Interviewer: How can a minibinder grip both greasy helices and strands that mix charged and nonpolar side chains? That is the problem posed by this DUF1735 domain-containing protein from Pedobacter.

The target, possibly a single domain: MRLLQLKKNLFTKIAFMFLVAALTSSCSKDKNNVDDPRAGYPKTVTIEYKVTALSAGLTKLDIRYTNETGADTDLTDQALPFTKTVRKSVAYAESAVVSINSMLPGSAKLEIYVDGKPVASSSPSSQQYLSGIAQYAFH

The starting binder: DDDDDDDDIFYKILKKILKFFEKKTGSPGLEPMIESIPQQYKDLVKSNPLTPKQLLKLIKHLFWNFAKFIKKQ

Predicted complex (target, then binder):
Amino acid sequence: MRLLQLKKNLFTKIAFMFLVAALTSSCSKDKNNVDDPRAGYPKTVTIEYKVTALSAGLTKLDIRYTNETGADTDLTDQALPFTKTVRKSVAYAESAVVSINSMLPGSAKLEIYVDGKPVASSSPSSQQYLSGIAQYAFH
Amino acid sequence: DDDDDDDDIFYKILKKILKFFEKKTGSPGLEPMIESIPQQYKDLVKSNPLTPKQLLKLIKHLFWNFAKFIKKQ
């Protein structure tokens, strides 16, 4: 039997439909913390992503990060520790994201630095399949 | 009866999507991903409310994660 119900394209389309519904609900909340909303943007920054193992035996994993264009770069079987530096112009509220995936258990630390300053971190842990994400929104 | 976990509508929609795919494929093992990913997302939302654009970026990374697990299983 073919695996026709679980294609990446189908999964993406269904998620997009639900995402649109979620966006309309979020818009009704209308929250702004915009005392100085766009001051200093766009600006050129240096973003650094770090992924380090926190458990023994976690030597490599898959990594996805936001690259210089604002798109995502996918890396497979990357050795830890991992670090990647990108330099780009960022808009207000733009996001920098790093994600990990492993078919192994373990714990890892994900960190995002902007111009040498730590701005986000995450320490995912799993007893089966380690996955995790860290995100920073420019503000 | 603690239903205030729906203050994050992204989490609620994500759980429904994952349960739908688990049911359609007959693939066990998606449930641990649901438990792990919602907690990290709750931590992100708790520290900084997300705009719709930021939510979309997170959802794309989340689907990258699920695609990896589904293909390997």
């Amino acid at each position: 039997m073919r695996l026709l119900q679980l294609k990446k394209n189908l999964f993406t389309k269904i998620a997009f439909m639900f995402l649109v519904a979620a966006l309309t609900s979020s818009c009704s909340k209308d929250k702004n913390n915009v005392d100085d909303p766009r001051a200093g943007y766009p600006k050129t920054v240096t973003i650094e992503y770090k992924v380090t193992a926190l458990s023994a035996g976690l030597t490599k994993l898959d990594i996805r990060y936001t690259n210089e264009t604002g798109a995502d770069t996918d890396l497979t079987d990357q050795a830890l520790p991992f670090t990647k530096t990108v330099r780009k112009s960022v808009a207000y509220a733009e996001s920098a994201v790093v994600s990990i995936n492993s078919m192994l258990p373990g714990s890892a630390k994900l960190e995002i630095y902007v111009d040498g300053k730590p701005v986000a971190s995450s320490s995912p842990s799993s007893q089966q399949y380690l996955s995790g994400i860290a995100q920073y929104a420019f503000h | 009866d603690d239903d205030d976990d729906d203050d994050d509508i992204f989490y609620k929609i994500l759980k429904k999507i994952l349960k739908f795919f688990e049911k359609k494929t007959g693939s066990p093992g998606l449930e641990p991903m649901i438990e792990s990913i919602p907690q990290q997302y709750k931590d992100l939302v708790k520290s900084n409310p997300l705009t719709p654009k930021q939510l979309l970026k997170l959802i794309k990374h989340l689907f990258w994660n699920f695609a990896k697990f589904i293909k390997k299983q």

Designer: Initially, the binder's third helix lays H61 and W64 across the strands, while its first helix meets the target's helical residues. Structures and binding effects alike are computed, not measured, and could be mistaken.

Interviewer: I'll name substitutions in the binder and their contacts on the target, comparing each design with its parent, the best so far. I9V, I70P and K71Y replace residues without steady contacts. Do they compromise predicted binding?

Designer: Yes, and no reliable pose emerges. Proline may break the third helix, though its effect isn't isolated.

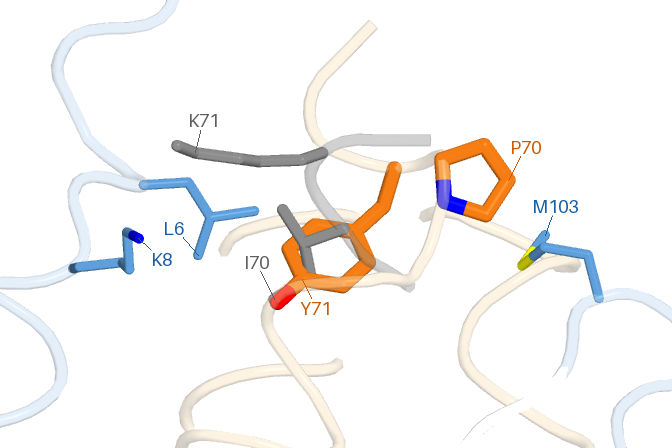
K71Y and I70P overlaid on the parent's pose near target L6, K8 and M103, with old side chains gray, new ones orange and target residues blue. These views use one predicted model apiece and draw its polar contacts as dashes; some don't hold up in repeat predictions, and the text doesn't count them.

Interviewer: L18D changes a residue with no lasting contact, and Q73E one that grazes M103 and Y129. Do they weaken or strengthen binding?

Designer: They weaken it in the prediction, leaving the pose uncertain. Aspartate might destabilize the first helix.

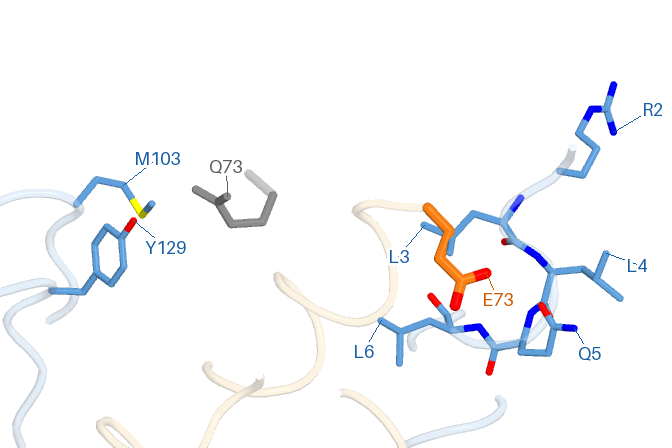
Q73E overlaid on the parent's pose near target M103 and Y129.

Interviewer: G29 has no steady partner, and L44 rests on I133 and Q135. Would the binder bind better or worse after G29K and L44I?

Designer: Better, by prediction, so both stay. I44 keeps Q135, the new lysine brushes Q128, and binder Q40 gains a hydrogen bond to S122. Replacing glycine may steady the second helix.

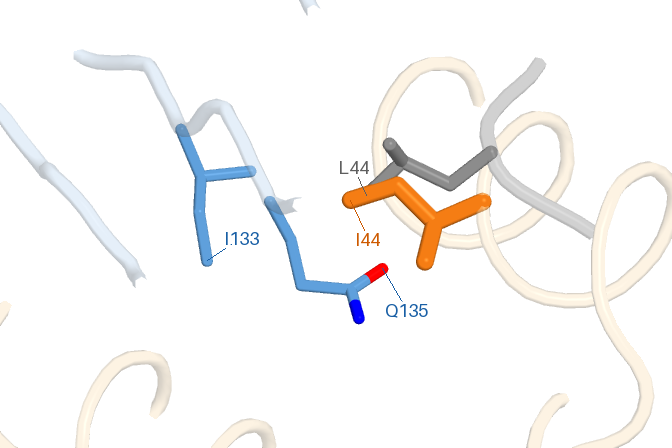
L44I beside target I133 and Q135.

Interviewer: K57 touches G70 and V97 and pairs with D72; K68 touches N101 and pairs with D62. Would K57R and K68E disrupt binding?

Designer: Yes, modelled binding suffers. R57 preserves the lysine's contacts, but E68 puts negative charge beside D62, the likelier cause.

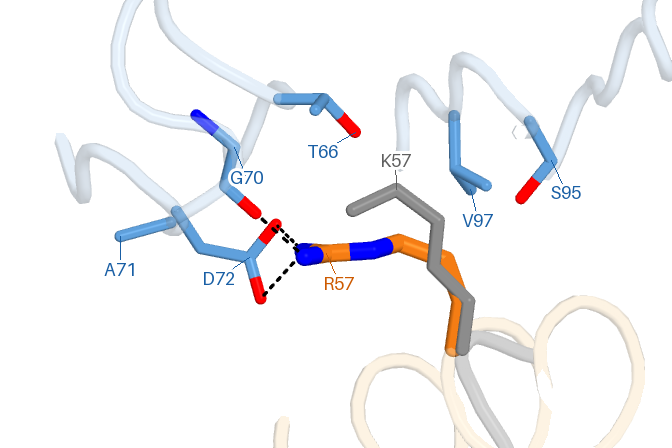
K57R with target G70, D72 and V97.

Interviewer: P32 lies against Q128, while P38 has no regular partner. Are P32I and P38D enhancing, neutral or detrimental?

Designer: Enhancing, as computed, and both are kept. I32 still meets Q128, D38 finds no partner, and binder S36 and Q40 hydrogen-bond to S131 as Q40 gives up earlier bonds. The second helix may form better without prolines.

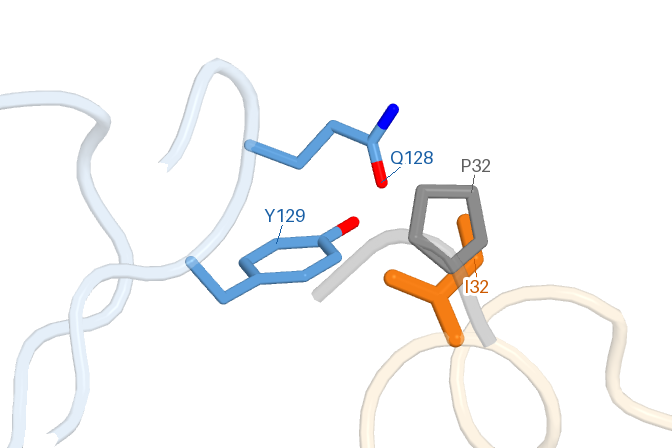
P32I beside target Q128 and Y129.

Interviewer: D4 makes no steady contact, and N65's backbone hydrogen-bonds to N101. Do D4E and N65Q compromise binding?

Designer: No, they're a predicted improvement and carry forward. E4 stays free, while Q65 bonds to G132's backbone, perhaps thanks to its longer reach. Binder I32 also gains Y129.

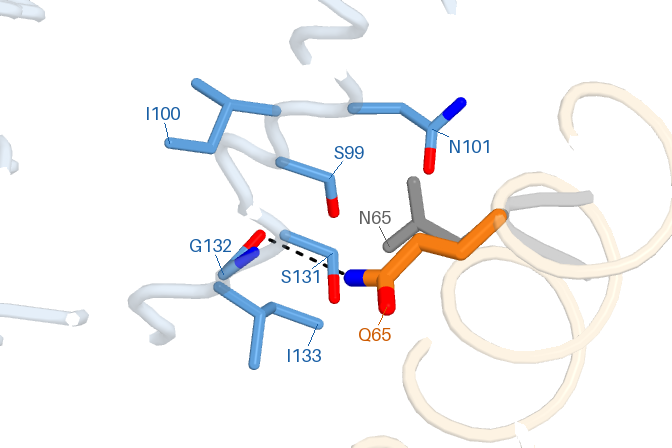
N65Q near target N101 and G132.

Interviewer: F20E, E31K and P52A alter residues lacking stable contacts. Do they weaken or strengthen binding?

Designer: They strengthen modelled binding and join the parent. E20 forms a salt bridge with K13, A52 skims S25, and K31 stays free. Binder F10 and I13 gain packing too, so the charge pair may help seat the first helix.

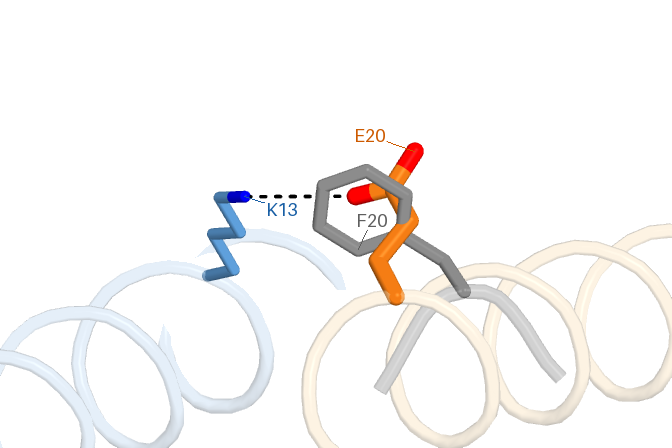
F20E beside target K13.

Interviewer: L14 touches M17; K68 touches D62, T76 and N101; F69 covers M103 and Y129; K72 meets D62 and M103. Better or worse after L14I, K68G, F69S and K72L?

Designer: Far worse, the prediction says. I14 and L72 lose contact, while G68 and S69 only graze N101 and M103. Losing two salt bridges and aromatic packing together probably explains it.

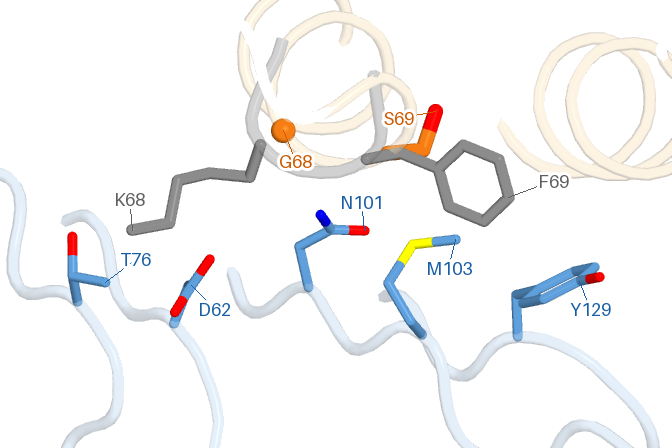
K68G and F69S near target D62, N101, M103 and Y129.

Interviewer: F21 nestles against L6, K7 and L10, and K72 still meets D62 and M103. Would F21L and K72G disrupt binding?

Designer: Yes, disruption is predicted. L21 loses its partners and G72 scarcely reaches M103. Both are probably too small.

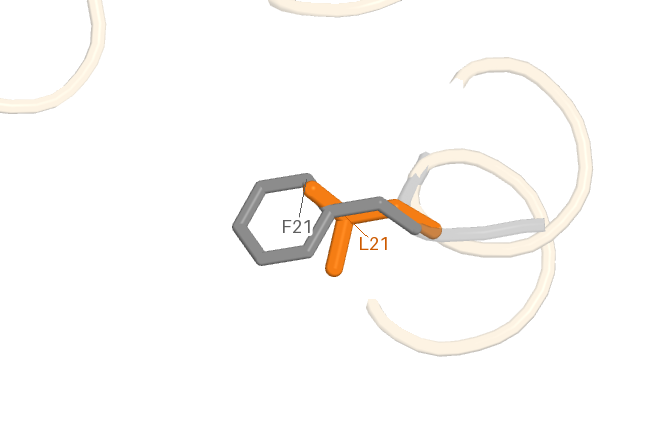
F21L, with no target residue close enough to be drawn.

Interviewer: I70 touches F11 and bonds through its backbone to K7; Q73 brushes M103. How would you classify I70Y with Q73N?

Designer: Detrimental to computed affinity. Y70 lies on L3 and K7, N73 still brushes M103, and binder F21 loses K7. The ring may crowd that corner.

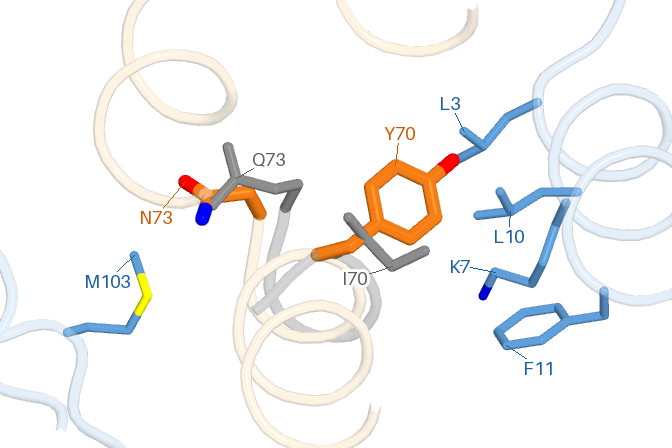
I70Y and Q73N near target L3, K7, F11 and M103.

Interviewer: K57 contacts T66, G70, D72 and V97, and L62 grazes I133. Do K57L and L62R compromise binding?

Designer: Yes, severely in the model, and the pose shifts. L57 retains only V97, and R62 has no steady partner. Lost polar bonds or a charge near greasy I133 could be responsible.

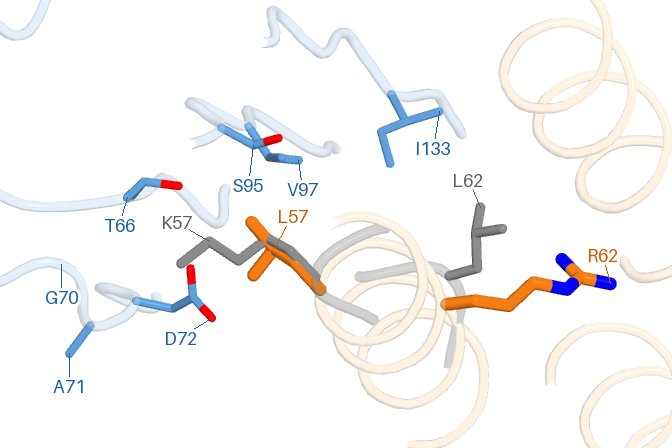
K57L and L62R near target D72, V97 and I133.

Interviewer: I44 rests on I133, L62 grazes it, K60 touches F18, and K72 meets D62 and M103. Do I44N, K60G, L62W and K72R weaken or strengthen binding?

Designer: They're predicted to strengthen it, and all are kept. N44 and G60 make only light contact, but W62 settles on I133, and R72 bridges D62 and D77 while keeping M103. Binder L58 gains V97, I133 and Q135. Broader packing and a second acidic partner plausibly share the credit.

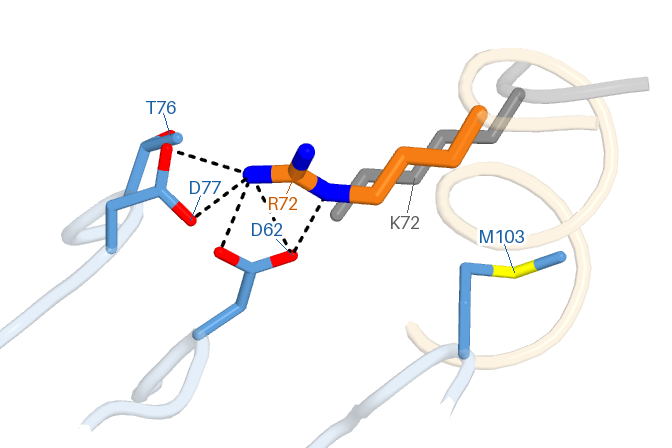
K72R with target D62, D77 and M103.

Interviewer: I17 touches K13 and I14, E20 pairs with K13, F66 leans on L10, and L18 brushes it. Better or worse after I17L, L18S, E20Y and F66M?

Designer: Worse, the model suggests. L17 meets I14 and M17, S18 loses contact, Y20 meets L10 and K13, and M66 meets I14 and F18. This repacking may not repay the lost salt bridge and binder F21's loss of L6 and K7.

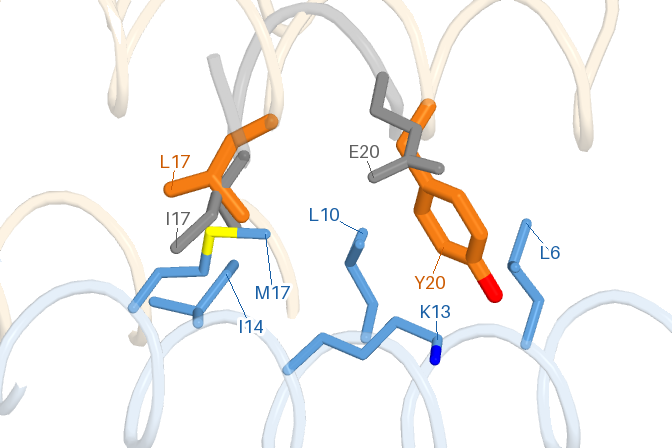
I17L and E20Y near target L10, K13, I14 and M17.

Interviewer: Q54 hydrogen-bonds to A93's backbone, and F69 covers M103 and Y129. Would Q54E and F69Y disrupt binding?

Designer: Yes, predicted binding falls sharply. Yet E54 bonds to H139, and Y69 keeps its packing and bonds to S102's backbone. The contacts don't explain the drop, though burying a charge or hydroxyl can be costly.

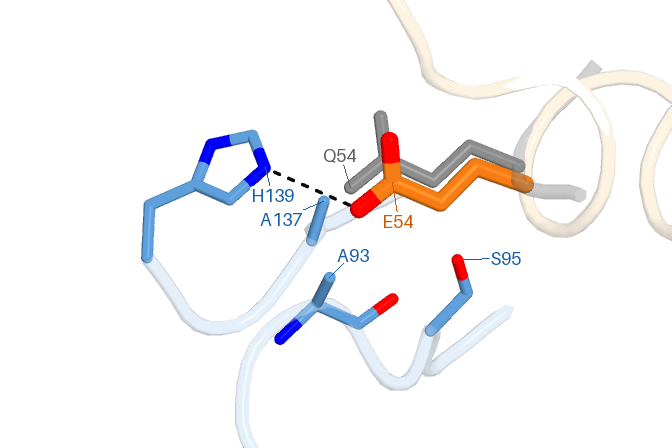
Q54E near target A93, A137 and H139.

Interviewer: I32 sits on Q128 and Y129, and I59 on F18. Classify I32L with I59N.

Designer: Detrimental, as modelled. L32 keeps both partners, while N59 hardly reaches F18. That aromatic ring probably prefers a nonpolar neighbour.

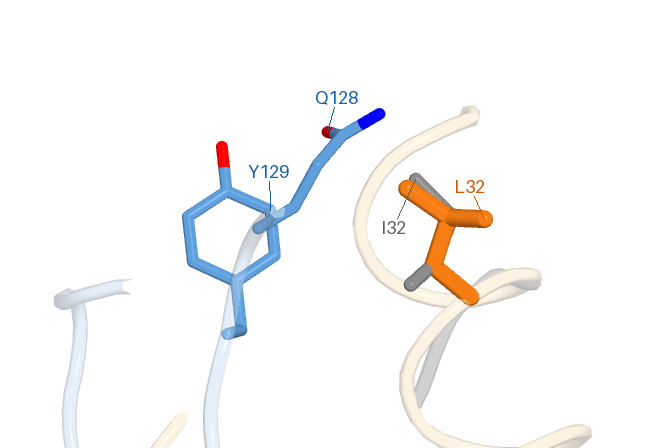
I32L beside target Q128 and Y129.

Interviewer: F69 still covers M103 and Y129, and I70 touches K7. Do F69V and I70F compromise binding?

Designer: Yes, by prediction. F70 keeps K7, but V69 loses Y129, likely being too short. Binder R72 also loses D77.

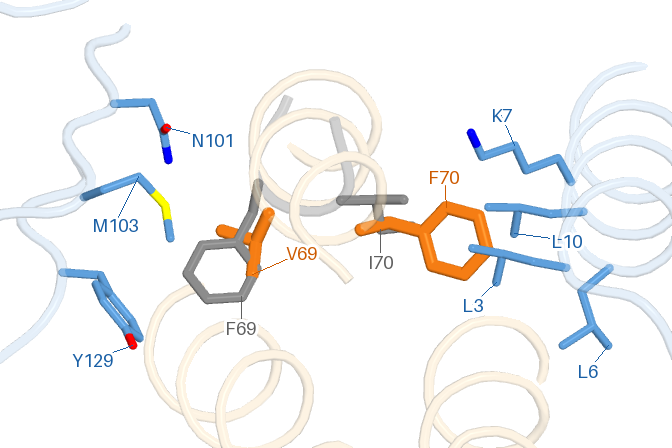
F69V and I70F near target K7, M103 and Y129.

Interviewer: With K57 contacting T66, G70 and D72, and I70 on K7, do K57I and I70V weaken or strengthen binding?

Designer: Neither; predicted binding is steady, and the parent stays. V70 keeps K7, while I57 merely skims S95 and V97. So the lysine's salt bridge looks dispensable here, which casts more suspicion on L62R in the earlier pair.

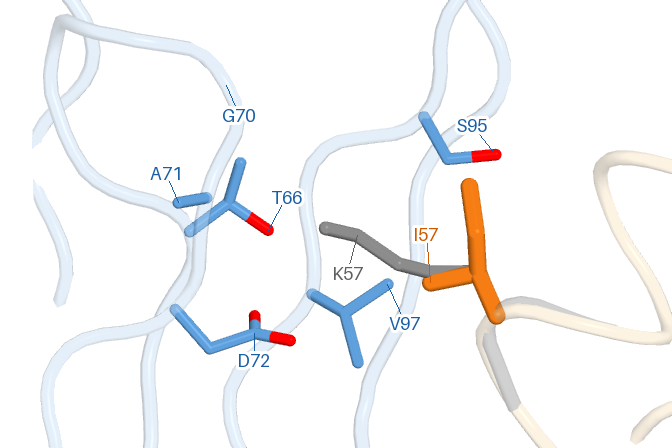
K57I near target D72, S95 and V97.

Interviewer: Y41 has no steady partner, N44 brushes I133 and Q135, and F63 touches L10, F11 and I14. Better or worse after Y41H, N44I and F63I?

Designer: Neither; it's expected to be similar, and the parent stands. H41 and I44 behave like their predecessors, while I63 packs against I14 and F18. That greasy surface seems to accept either shape.

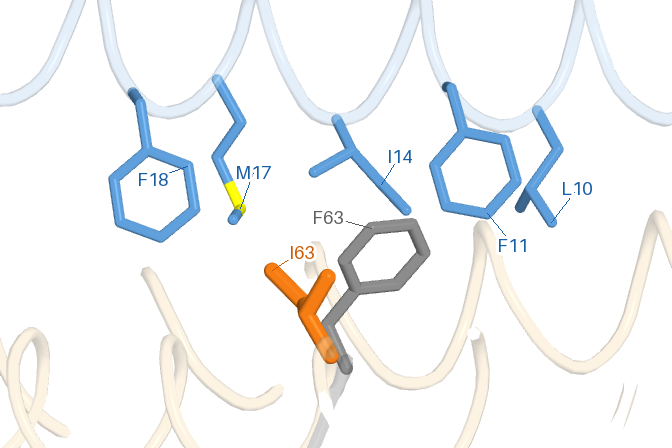
F63I near target L10, F11, I14 and F18.

Interviewer: L58 contacts V97, I133 and Q135; Q65 touches N101 and bonds to G132's backbone. Would L58I and Q65R disrupt binding?

Designer: Yes, greatly, as computed. I58 loses V97, R65 trades G132 for S131, and binder W62 loses I133. Either changed shape could unsettle the central packing.

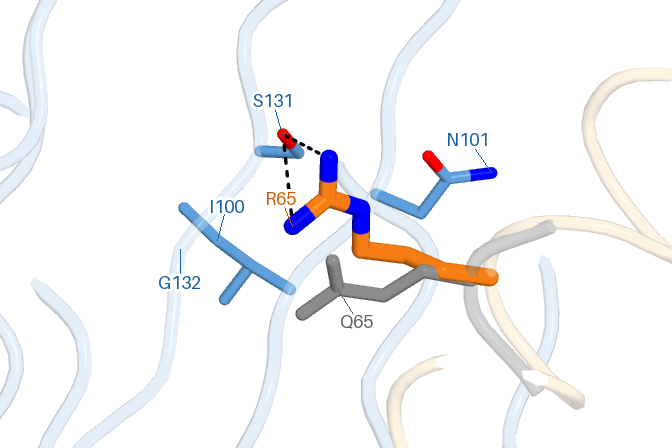
Q65R near target N101, S131 and G132.

Interviewer: Which design comes out best?

Designer: The one completed by I44N, K60G, L62W and K72R. It is predicted to bind far better than the start, with a confidently modelled interface.

Its sequence: DDDEDDDDIFYKILKKILKEFEKKTGSPKLKIMIESIDQQYKDNVKSNPLTAKQLLKLIGHWFWQFAKFIKRQ

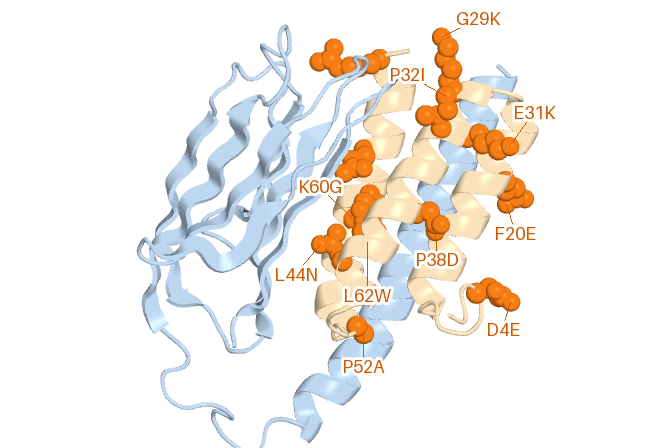
The final complex, target pale blue and binder pale orange, with side chains that differ from the start as orange spheres.

Interviewer: What does this target want from a binder?

Designer: The predictions favor a well-packed third helix. Binder H61 and W64 cover the strands, although neither is varied. Around them, the preferred residues are leucine at 58 and tryptophan at 62 against target I133, neutral glutamines at 54 and 65 for backbone hydrogen bonds, and phenylalanine at 69 over target M103 and Y129. Positive charge suits binder 68 and 72, near target D62 and D77.

The target's helices favor nonpolar partners at binder 21, 59 and 63, with glutamate at 20 facing target K13. Binder 44, 57 and 63 allow some variation.

The predictions argue against helix prolines, acid facing target D62, rings at binder 70, arginine at binder 62 or 65, and shrinking binder F21 or F69. Since every design combines substitutions, each preference remains an inference.